The target is a bacterial YlxP-like protein. The site considered here spans neighbouring strands, one face of a helix and nearby loops.

Target sequence: MVVGILTVKLGIPGARSLKEKRKVVRSVKDRVKAKFNASIAEVANHDLHQTATLGVSVVSADAPHADSQLQKILSLINETALVSHVSTELLNINER

Starting antibody Fv: VH: QITLKESGPTLVKPTQTLTLTCTFSGFSLSTSSGIVSWIRQPPGKALEWLASILQYVKANYNPSLKSRLTVTKDTSKNQVVLTMTNMDPVDTATYYCARVEDFALHYWGQGTLVTVSS VL: DIQMTQSPSSLSTSVGDRVTITCRASQDIGNFFAWYQQKPGKAPKLLIYDATTLQSGVASRFSGSGSGTDFTFTISSLQPEDVATYFCQQGASPPTTFGQGTKLEIK

Folding the sequences together gives this model.
């Protein structure tokens, strides 16, 4: 079992309040959930109006599939918001 | 420490294709993702963004130059490659690669001057 | 495309003087804005990002202010090594665009 983890820092230039930011973040989360079997949440920078850090996780039987899912999720996010920083991690979890 | 270095020809004839390579150290394209950008500066003129590439995403190009530009990556060599077709004397400039952090260009290569002349 | 209008285009002043350079964006860019220093024959050096955040290793005499459309760069007391061209940049909307630059000289 492989767990894929994606961390992405977004920029939202048009947001003038936390409420406007949360609308954009919710839209991104909804779009990701609609296309992918993934968990997604804002994990840092909750108090910033124009910046959000999102965490994403996927579960897969193998590393290539998990990696492919993360790439597609990142591409979707990058179409909807500015991206400045990305990190990925694949965790291989032994099954017994 | 993160470093970037441009390499390639310094003299190109009109109509030829320019190929420039940006080589990195201090981070890996396979696991870490900054956005890598190509930027040029004609002598005495403003900086002009050419293209950017993110590890998992297609390259973005300056719309005014898109038909002439291709950016690819080679993660095994820790390199990003810029190709620019149909070079013209007006394309004479210093070409930089740079890495984006926090929506700004934090790390720059030293630049390479490319002269386009008959 | 977002146009960045920088002024003045050149400035000549004395060591110890306060220097002010302005940059105006053609539309609201929030704080997705940076200032760079470039010396002849060298790559640009990032001084300030997020409009007001001083880059690590940059002298405290440099500062930035503003948000939205109007941005200001200040050198509190000009030093001889500050002779350079200074550029602004917006990072809010592709394509990223730069000001034309301000050439700073010492009398």
């Amino acid at each position: 079992m492989v767990v894929g983890i994606l961390t992405v820092k977004l920029g939202i230039p048009g947001a003038r309040s936390l409420k406007e930011k949360r609308k954009v973040v919710r839209s991104v989360k909804d779009r990701v959930k609609a296309k992918f079997n993934a968990s997604i949440a804002e994990v840092a920078n909750h108090d910033l109006h124009q910046t959000a850090t999102l965490g994403v996780s996927v579960v897969s039987a193998d590393a290539p599939h998990a990696d492919s899912q993360l790439q597609k999720i990142l591409s979707l996010i990058n179409e909807t918001a500015l991206v400045s920083h990305v990190s990925t991690e694949l965790l291989n979890i032994n099954e017994r | 420490q993160i470093t970037l270095k441009e390499s390639g020809p310094t003299l190109v004839k009109p109509t030829q294709t320019l190929t420039l390579t940006c080589t990195f150290s201090g981070f890996s394209l396979s696991t870490s993702s900054g956005i890598v950008s190509w930027i040029r500066q004609p002598p005495g003129k403003a900086l002009e963004w050419l293209a950017s590439i993110l590890q998992y995403v297609k390259a973005n190009y300056n719309p005014s130059l898109k038909s002439r530009l291709t950016v690819t990556k080679d993660t095994s060599k820790n390199q990003v490659v810029l190709t620019m077709t149909n070079m013209d004397p007006v394309d004479t400039a210093t070409y930089y690669c740079a890495r984006v952090e926090d929506f700004a260009l934090h790390y720059w290569g030293q630049g390479t001057l490319v002269t386009v002349s008959s | 495309d977002i146009q960045m209008t920088q002024s003045p285009s050149s400035l000549s002043t004395s060591v110890g003087d306060r220097v002010t350079i302005t940059c105006r964006a053609s539309q609201d860019i929030g704080n997705f804005f940076a200032w760079y220093q470039q010396k002849p024959g060298k790559a640009p050096k990032l001084l300030i990002y997020d409009a007001t955040t001083l880059q690590s290793g940059v002298a405290s005499r440099f500062s930035g202010s503003g948000s939205g459309t109007d941005f200001t760069f200040t050198i509190s007391s000009l030093q001889p090594e500050d002779v350079a061209t200074y550029f602004c940049q917006q990072g809010a909307s592709p394509p990223t665009t730069f000001g034309q630059g301000t050439k700073l000289e010492i009398k």

All structures and outcomes are computed, and none has been checked by experiment. Numbering is sequential along each chain. H: and L: mark the binder's heavy and light chains, and unprefixed residues are the target's.

Initially, H:Ser33 pairs backbone to backbone with Val86, and H:Leu54, H:Tyr56 and H:Val57 gather around helical Leu74. H:Asp102 forms a salt bridge with Lys9, H:Phe103 lies across the strands, and L:Phe32 and L:Ala92 meet Pro13.

The H:I35P/H:V57L/H:F103W/L:T96F variant greatly boosts predicted affinity. H:Pro35 rests on Ser84, which isoleucine only grazed, and H:Leu57 extends from Leu74 to Asn78. The larger ring of H:Trp103 trades Val83 for Lys9, while L:Phe96 makes no lasting contact. Fuller packing plausibly helps, though no single edit can be credited. This variant becomes the incumbent, the design on which further edits are made.

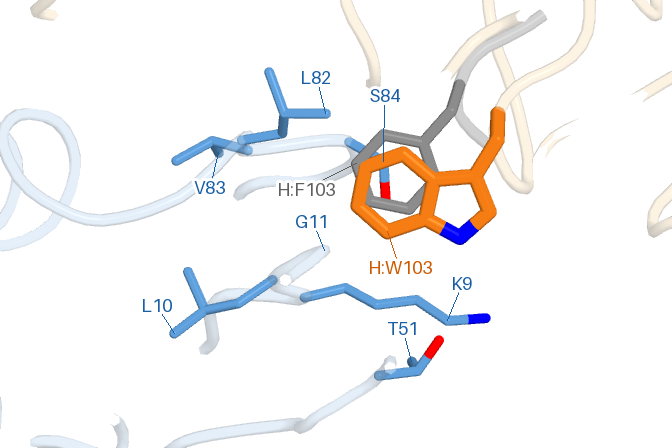
H:F103W is shown with the old side chain gray, the new one orange, and target residues including Lys9, Leu82 and Ser84 blue. Only one of the repeated predictions is pictured each time, with dashes for its possible hydrogen bonds; only those that persist from model to model count as bonds in the text.

Against the incumbent, the predicted outcome for H:L29F/H:G34Y is a wash. H:Tyr34 packs against His85 where glycine made a backbone hydrogen bond, perhaps an even exchange. Neither H:Leu29 nor H:Phe29 engages the target, and neither edit is kept.

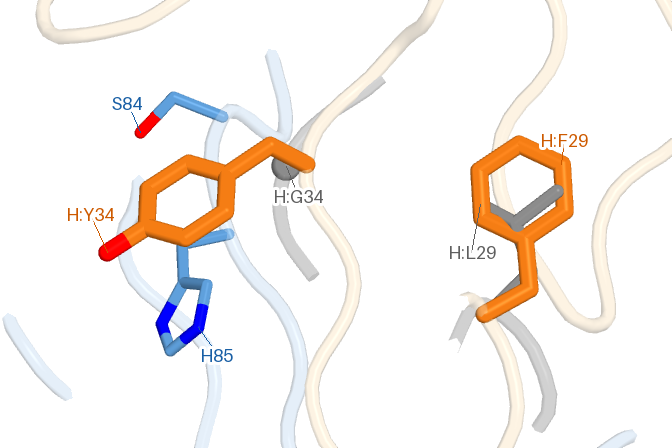
H:G34Y and H:L29F appear with Ser84 and His85.

With H:L54I/H:D102N, the modelled interface is likely far worse than the incumbent's. H:Ile54 keeps Val86 and exchanges Val83 for His85. Neutral H:Asn102 hydrogen-bonds to Lys9 but cannot form aspartate's salt bridge, which suggests that the charge matters.

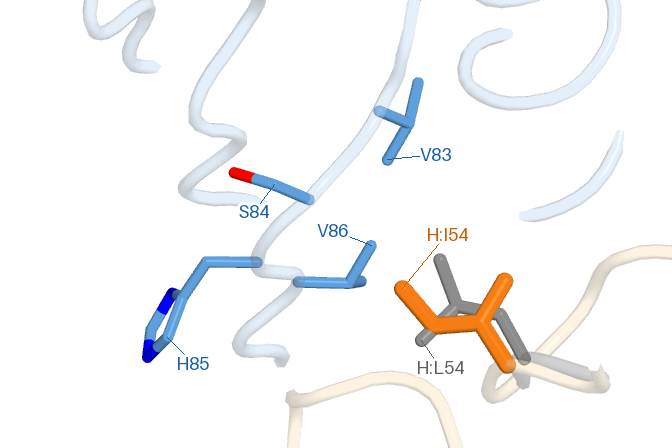
H:L54I is drawn beside Val83, His85 and Val86.

The H:S33Y/H:Y56H/H:L57S/L:G30N variant severely compromises predicted affinity. It cannot be placed reliably on the target, so its contacts are unknown. H:Tyr56 and H:Leu57 cover the helix from Asp67 to Asn78 in the incumbent, and smaller, more polar replacements may leave that surface exposed.

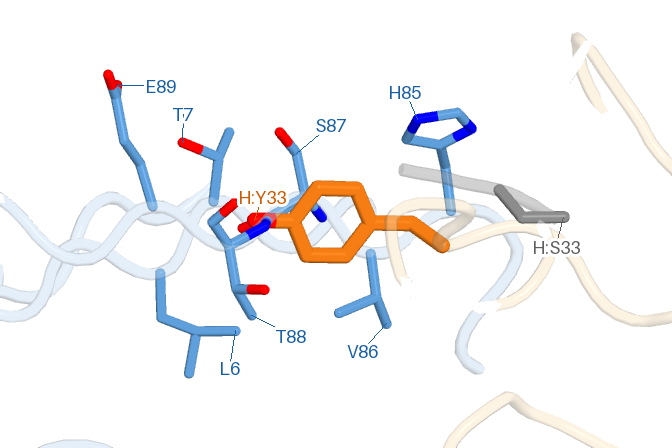
H:S33Y, laid onto the incumbent's pose, appears near Val86 and Thr88.

For H:G34Y/L:Q55H/L:P94R/L:P95H, the computed outcome is a gain. Where proline made no steady contact, L:Arg94 hydrogen-bonds to the Asn78 side chain and the backbones of Asn78 and Ala81, and packs against Asn78 and Leu82. Arginine suits a helix end, where carbonyls often lack partners. It is the likeliest contributor, since neither histidine engages the target and H:Tyr34, again on His85, brought no evident gain earlier. All four edits are carried forward.

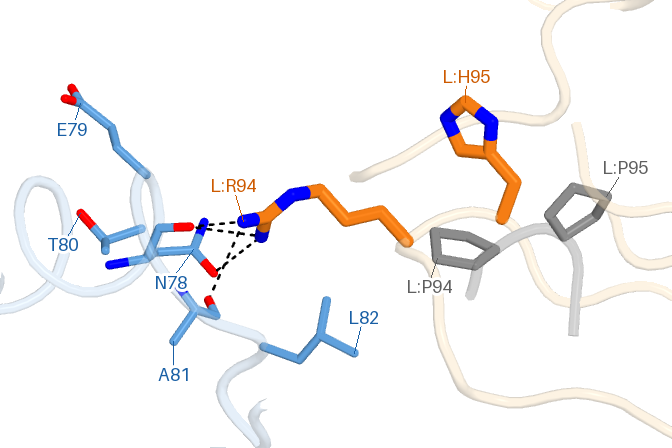
L:P94R and L:P95H are shown with Asn78, Ala81 and Leu82.

The interface predicted for H:S33Y/H:L54I is likely better than the incumbent's. H:Tyr33 retains the backbone bond to Val86 and adds packing against it, while H:Ile54 keeps Val86 but releases Val83. Both edits are adopted. Because isoleucine is acceptable here, H:D102N looks the more probable cause of the earlier H:L54I/H:D102N loss.

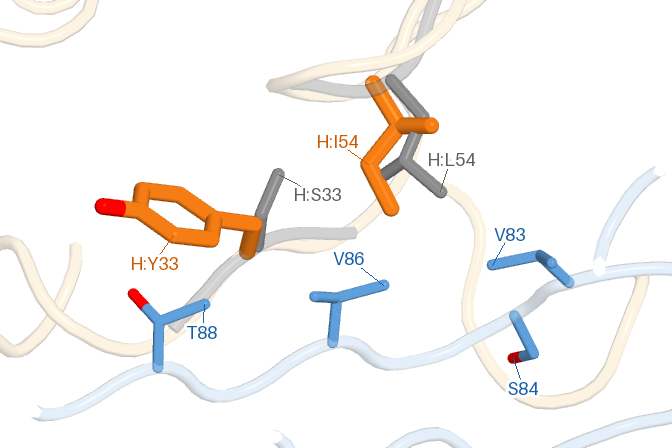
H:S33Y and H:L54I appear with Val83, Val86 and Thr88.

Introducing H:I54V/H:Q55M/L:F32K/L:A92I sharply reduces expected affinity. The edited heavy-chain positions keep their contacts. L:Lys32, however, meets Thr51 in place of Gly11, Pro13 and Gln50, and bulkier L:Ile92 spreads over that patch. The salt bridge from L:Asp28 to Arg16 also disappears. A branched side chain may be a poor substitute for a flat ring over glycine.

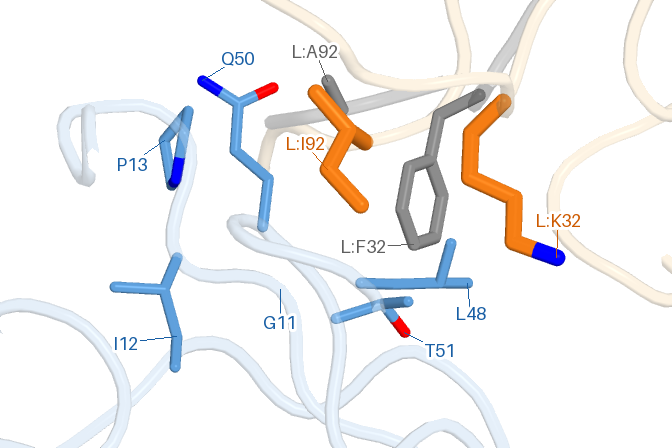
L:A92I and L:F32K appear with Gly11, Pro13, Gln50 and Thr51, with the old binder laid onto the new pose.

Relative to the incumbent, H:Y33M/L:D28Q/L:G91Y/L:R94N is a predicted loss. H:Met33 preserves the Val86 contacts, and L:Tyr91, like glycine, only brushes Leu82. The cost more plausibly comes from neutral L:Gln28 giving up the Arg16 salt bridge and short L:Asn94 losing the bonds to Asn78 and Ala81.

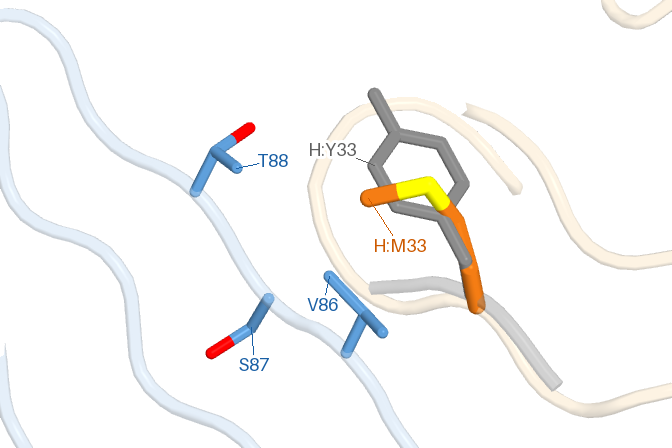
H:Y33M is drawn beside Val86, Ser87 and Thr88.

The computed interface of H:P35V/H:W103H/L:D28E/L:G30N is likely much poorer than the incumbent's. H:Val35 loses Ser84, and the smaller H:His103 holds Leu82 and Ser84 but leaves Lys9, Leu10 and Gly11. L:Glu28 retains the salt bridge and L:Asn30 adds a bond to the Ala15 backbone, apparently too little to offset the lost strand coverage.

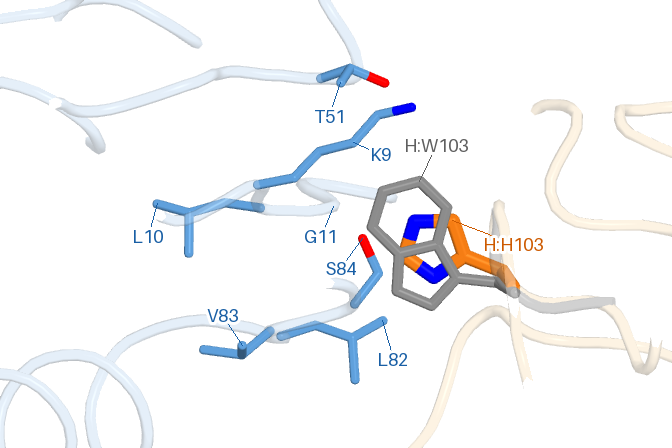
H:W103H is shown with Lys9, Leu10, Gly11, Leu82 and Ser84.

The H:Y33S/H:Y34G/H:L57I/L:R94K variant weakens predicted affinity. Removing the tyrosines sacrifices their packing on Val86 and His85, H:Ile57 misses Ser75, and L:Lys94 retains only the Asn78 backbone among its hydrogen-bond partners. These small losses may add up.

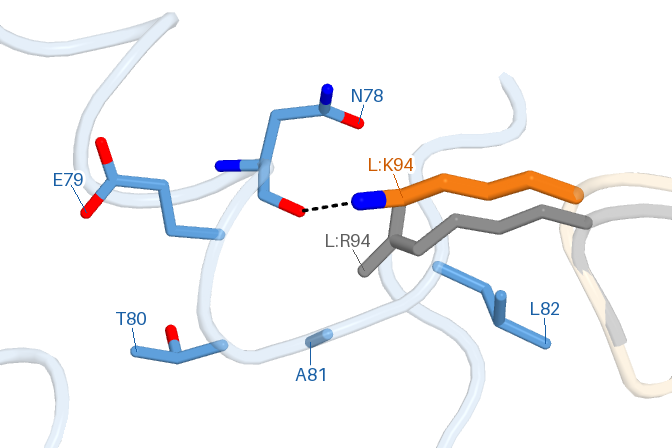
L:R94K appears beside Asn78, Ala81 and Leu82.

The modelled outcome for H:Q55G/L:A92F is a large loss. L:Phe92 contacts Pro13 just as alanine did, H:Gly55 gives up only a glancing touch on Leu74, and H:Tyr56 loses its bond to Asp67. Glycine may loosen the loop, or phenylalanine may crowd its neighbours, but the contacts do not explain so large an effect.

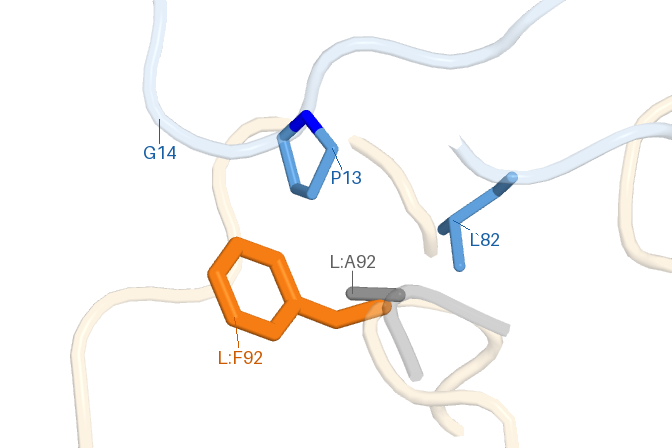
L:A92F is drawn with Pro13, Gly14 and Leu82.

With H:Y34V/L:R94K, the predicted interface likely falls short of the incumbent's. H:Val34 still meets His85, but lysine keeps only the Asn78 backbone bond, and H:Thr31 loses its backbone pairing with Thr88. Lysine preserves the charge, so arginine's ability to donate several hydrogen bonds may be what counts.

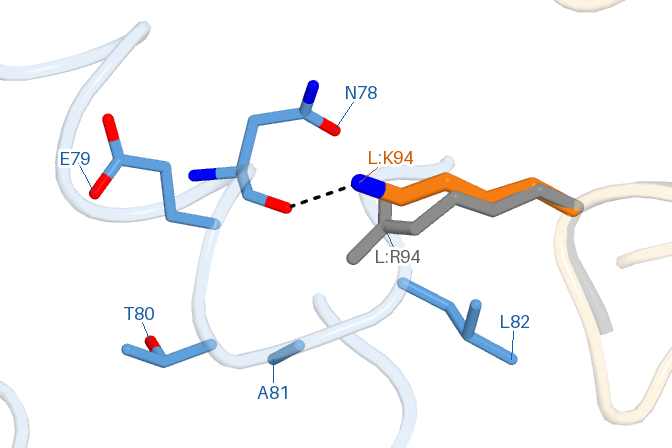
L:R94K is shown against the stretch from Asn78 to Leu82.

The H:Y56R/H:W103D/L:F32Y/L:A92L variant greatly diminishes expected affinity. No dependable binding arrangement emerges. Replacing the rings that cover Leu74 and Leu82 with charged groups is a plausible cause, although the light-chain edits near Pro13 may contribute.

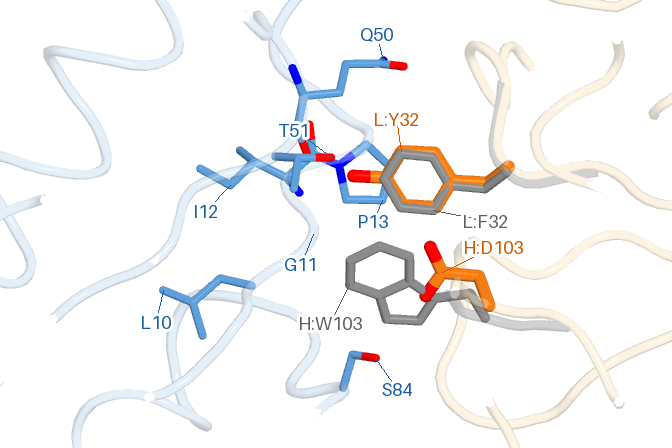
L:F32Y and H:W103D, laid onto the incumbent's pose, appear with Gly11, Pro13, Gln50 and Ser84.

For H:Y56T/L:F32P, the prediction is a heavy loss against the incumbent. H:Thr56 hydrogen-bonds to Gln71 but forfeits tyrosine's Asp67 bond and its packing on Gln71 and Leu74. L:Pro32 leaves Gly11 and only skims Pro13 and Gln50. Both sites lose a broad aromatic surface, and either could account for the result.

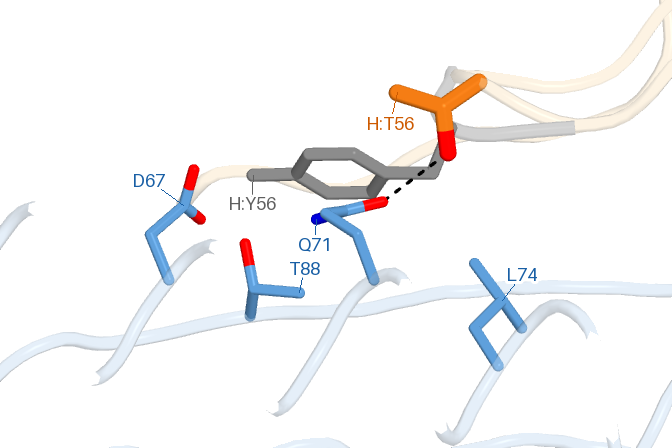
H:Y56T is drawn with Asp67, Gln71, Leu74 and Thr88.

The interface modelled for H:Y33S/H:W103F is likely on a par with the incumbent's. Serine keeps the Val86 backbone bond, and phenylalanine covers Gly11, Leu82 and Ser84, gaining Val83 while losing Lys9 and Leu10. Neither larger residue appears essential in this setting, but the incumbent stays.

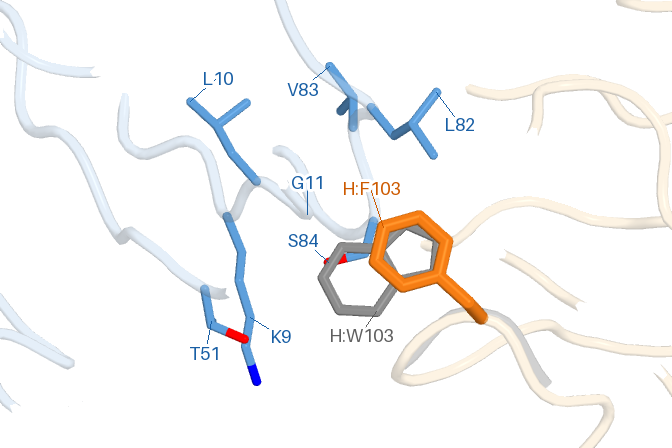
H:W103F appears with Lys9, Gly11, Leu82, Val83 and Ser84.

The H:Y34H/H:P35Y/H:L57M/L:S93I variant strongly compromises predicted affinity. H:His34 still meets His85, and L:Ile93 remains peripheral. H:Met57 loses Ser75, while H:Tyr35 merely grazes Ser84, where proline sat closely. Bonds from H:Ser32 to His85 and from L:Arg94 to Ala81 also vanish, suggesting that the new side chains disturb the surrounding fit.

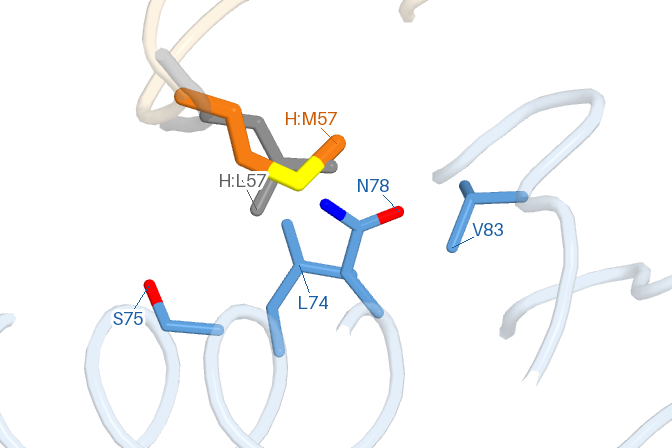
H:L57M is shown with Leu74, Ser75, Asn78 and Val83.

The best design overall is therefore the incumbent established by H:S33Y/H:L54I. It carries H:S33Y/H:G34Y/H:I35P/H:L54I/H:V57L/H:F103W and L:Q55H/L:P94R/L:P95H/L:T96F. Its interface is modelled with confidence, and it is predicted to bind far better than the starting Fv.

Final sequences: VH: QITLKESGPTLVKPTQTLTLTCTFSGFSLSTSYYPVSWIRQPPGKALEWLASIIQYLKANYNPSLKSRLTVTKDTSKNQVVLTMTNMDPVDTATYYCARVEDWALHYWGQGTLVTVSS VL: DIQMTQSPSSLSTSVGDRVTITCRASQDIGNFFAWYQQKPGKAPKLLIYDATTLHSGVASRFSGSGSGTDFTFTISSLQPEDVATYFCQQGASRHFTFGQGTKLEIK

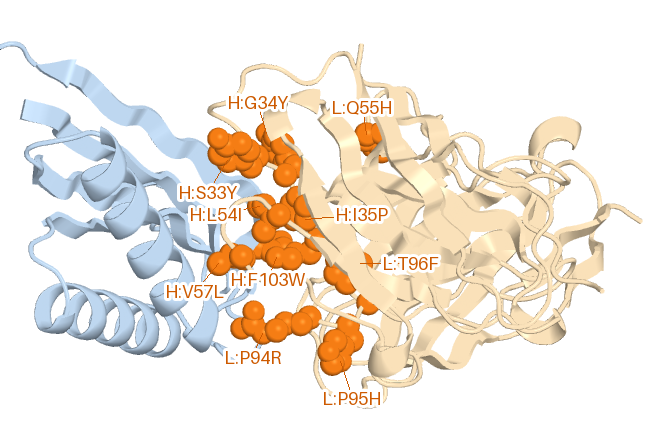
The final complex has the target in pale blue, the binder in pale orange, and side chains that differ from the start as orange spheres.

For this target, the predictions favor backbone pairing with the strand at Val86 and Thr88, supplied by H:Tyr33 and H:Thr31, with compact H:Pro35 against Ser84. They also favor aromatic cover in three places: H:Tyr56 on the helix, beside aliphatic H:Leu57; H:Trp103 or H:Phe103 across Gly11, Leu82 and Ser84; and L:Phe32 over Gly11 and Pro13, beside small L:Ala92. The preferred polar partners are acidic H:Asp102 for Lys9, acidic L:Asp28 for Arg16, and L:Arg94 as a multiple hydrogen-bond donor at the helix end.

Variants fare worse in the predictions when they replace those three rings with small or charged groups, neutralize the acids, substitute L:Arg94, or enlarge H:Pro35 or L:Ala92. Because the edits come in groups, each preference is an inference from the pattern across variants.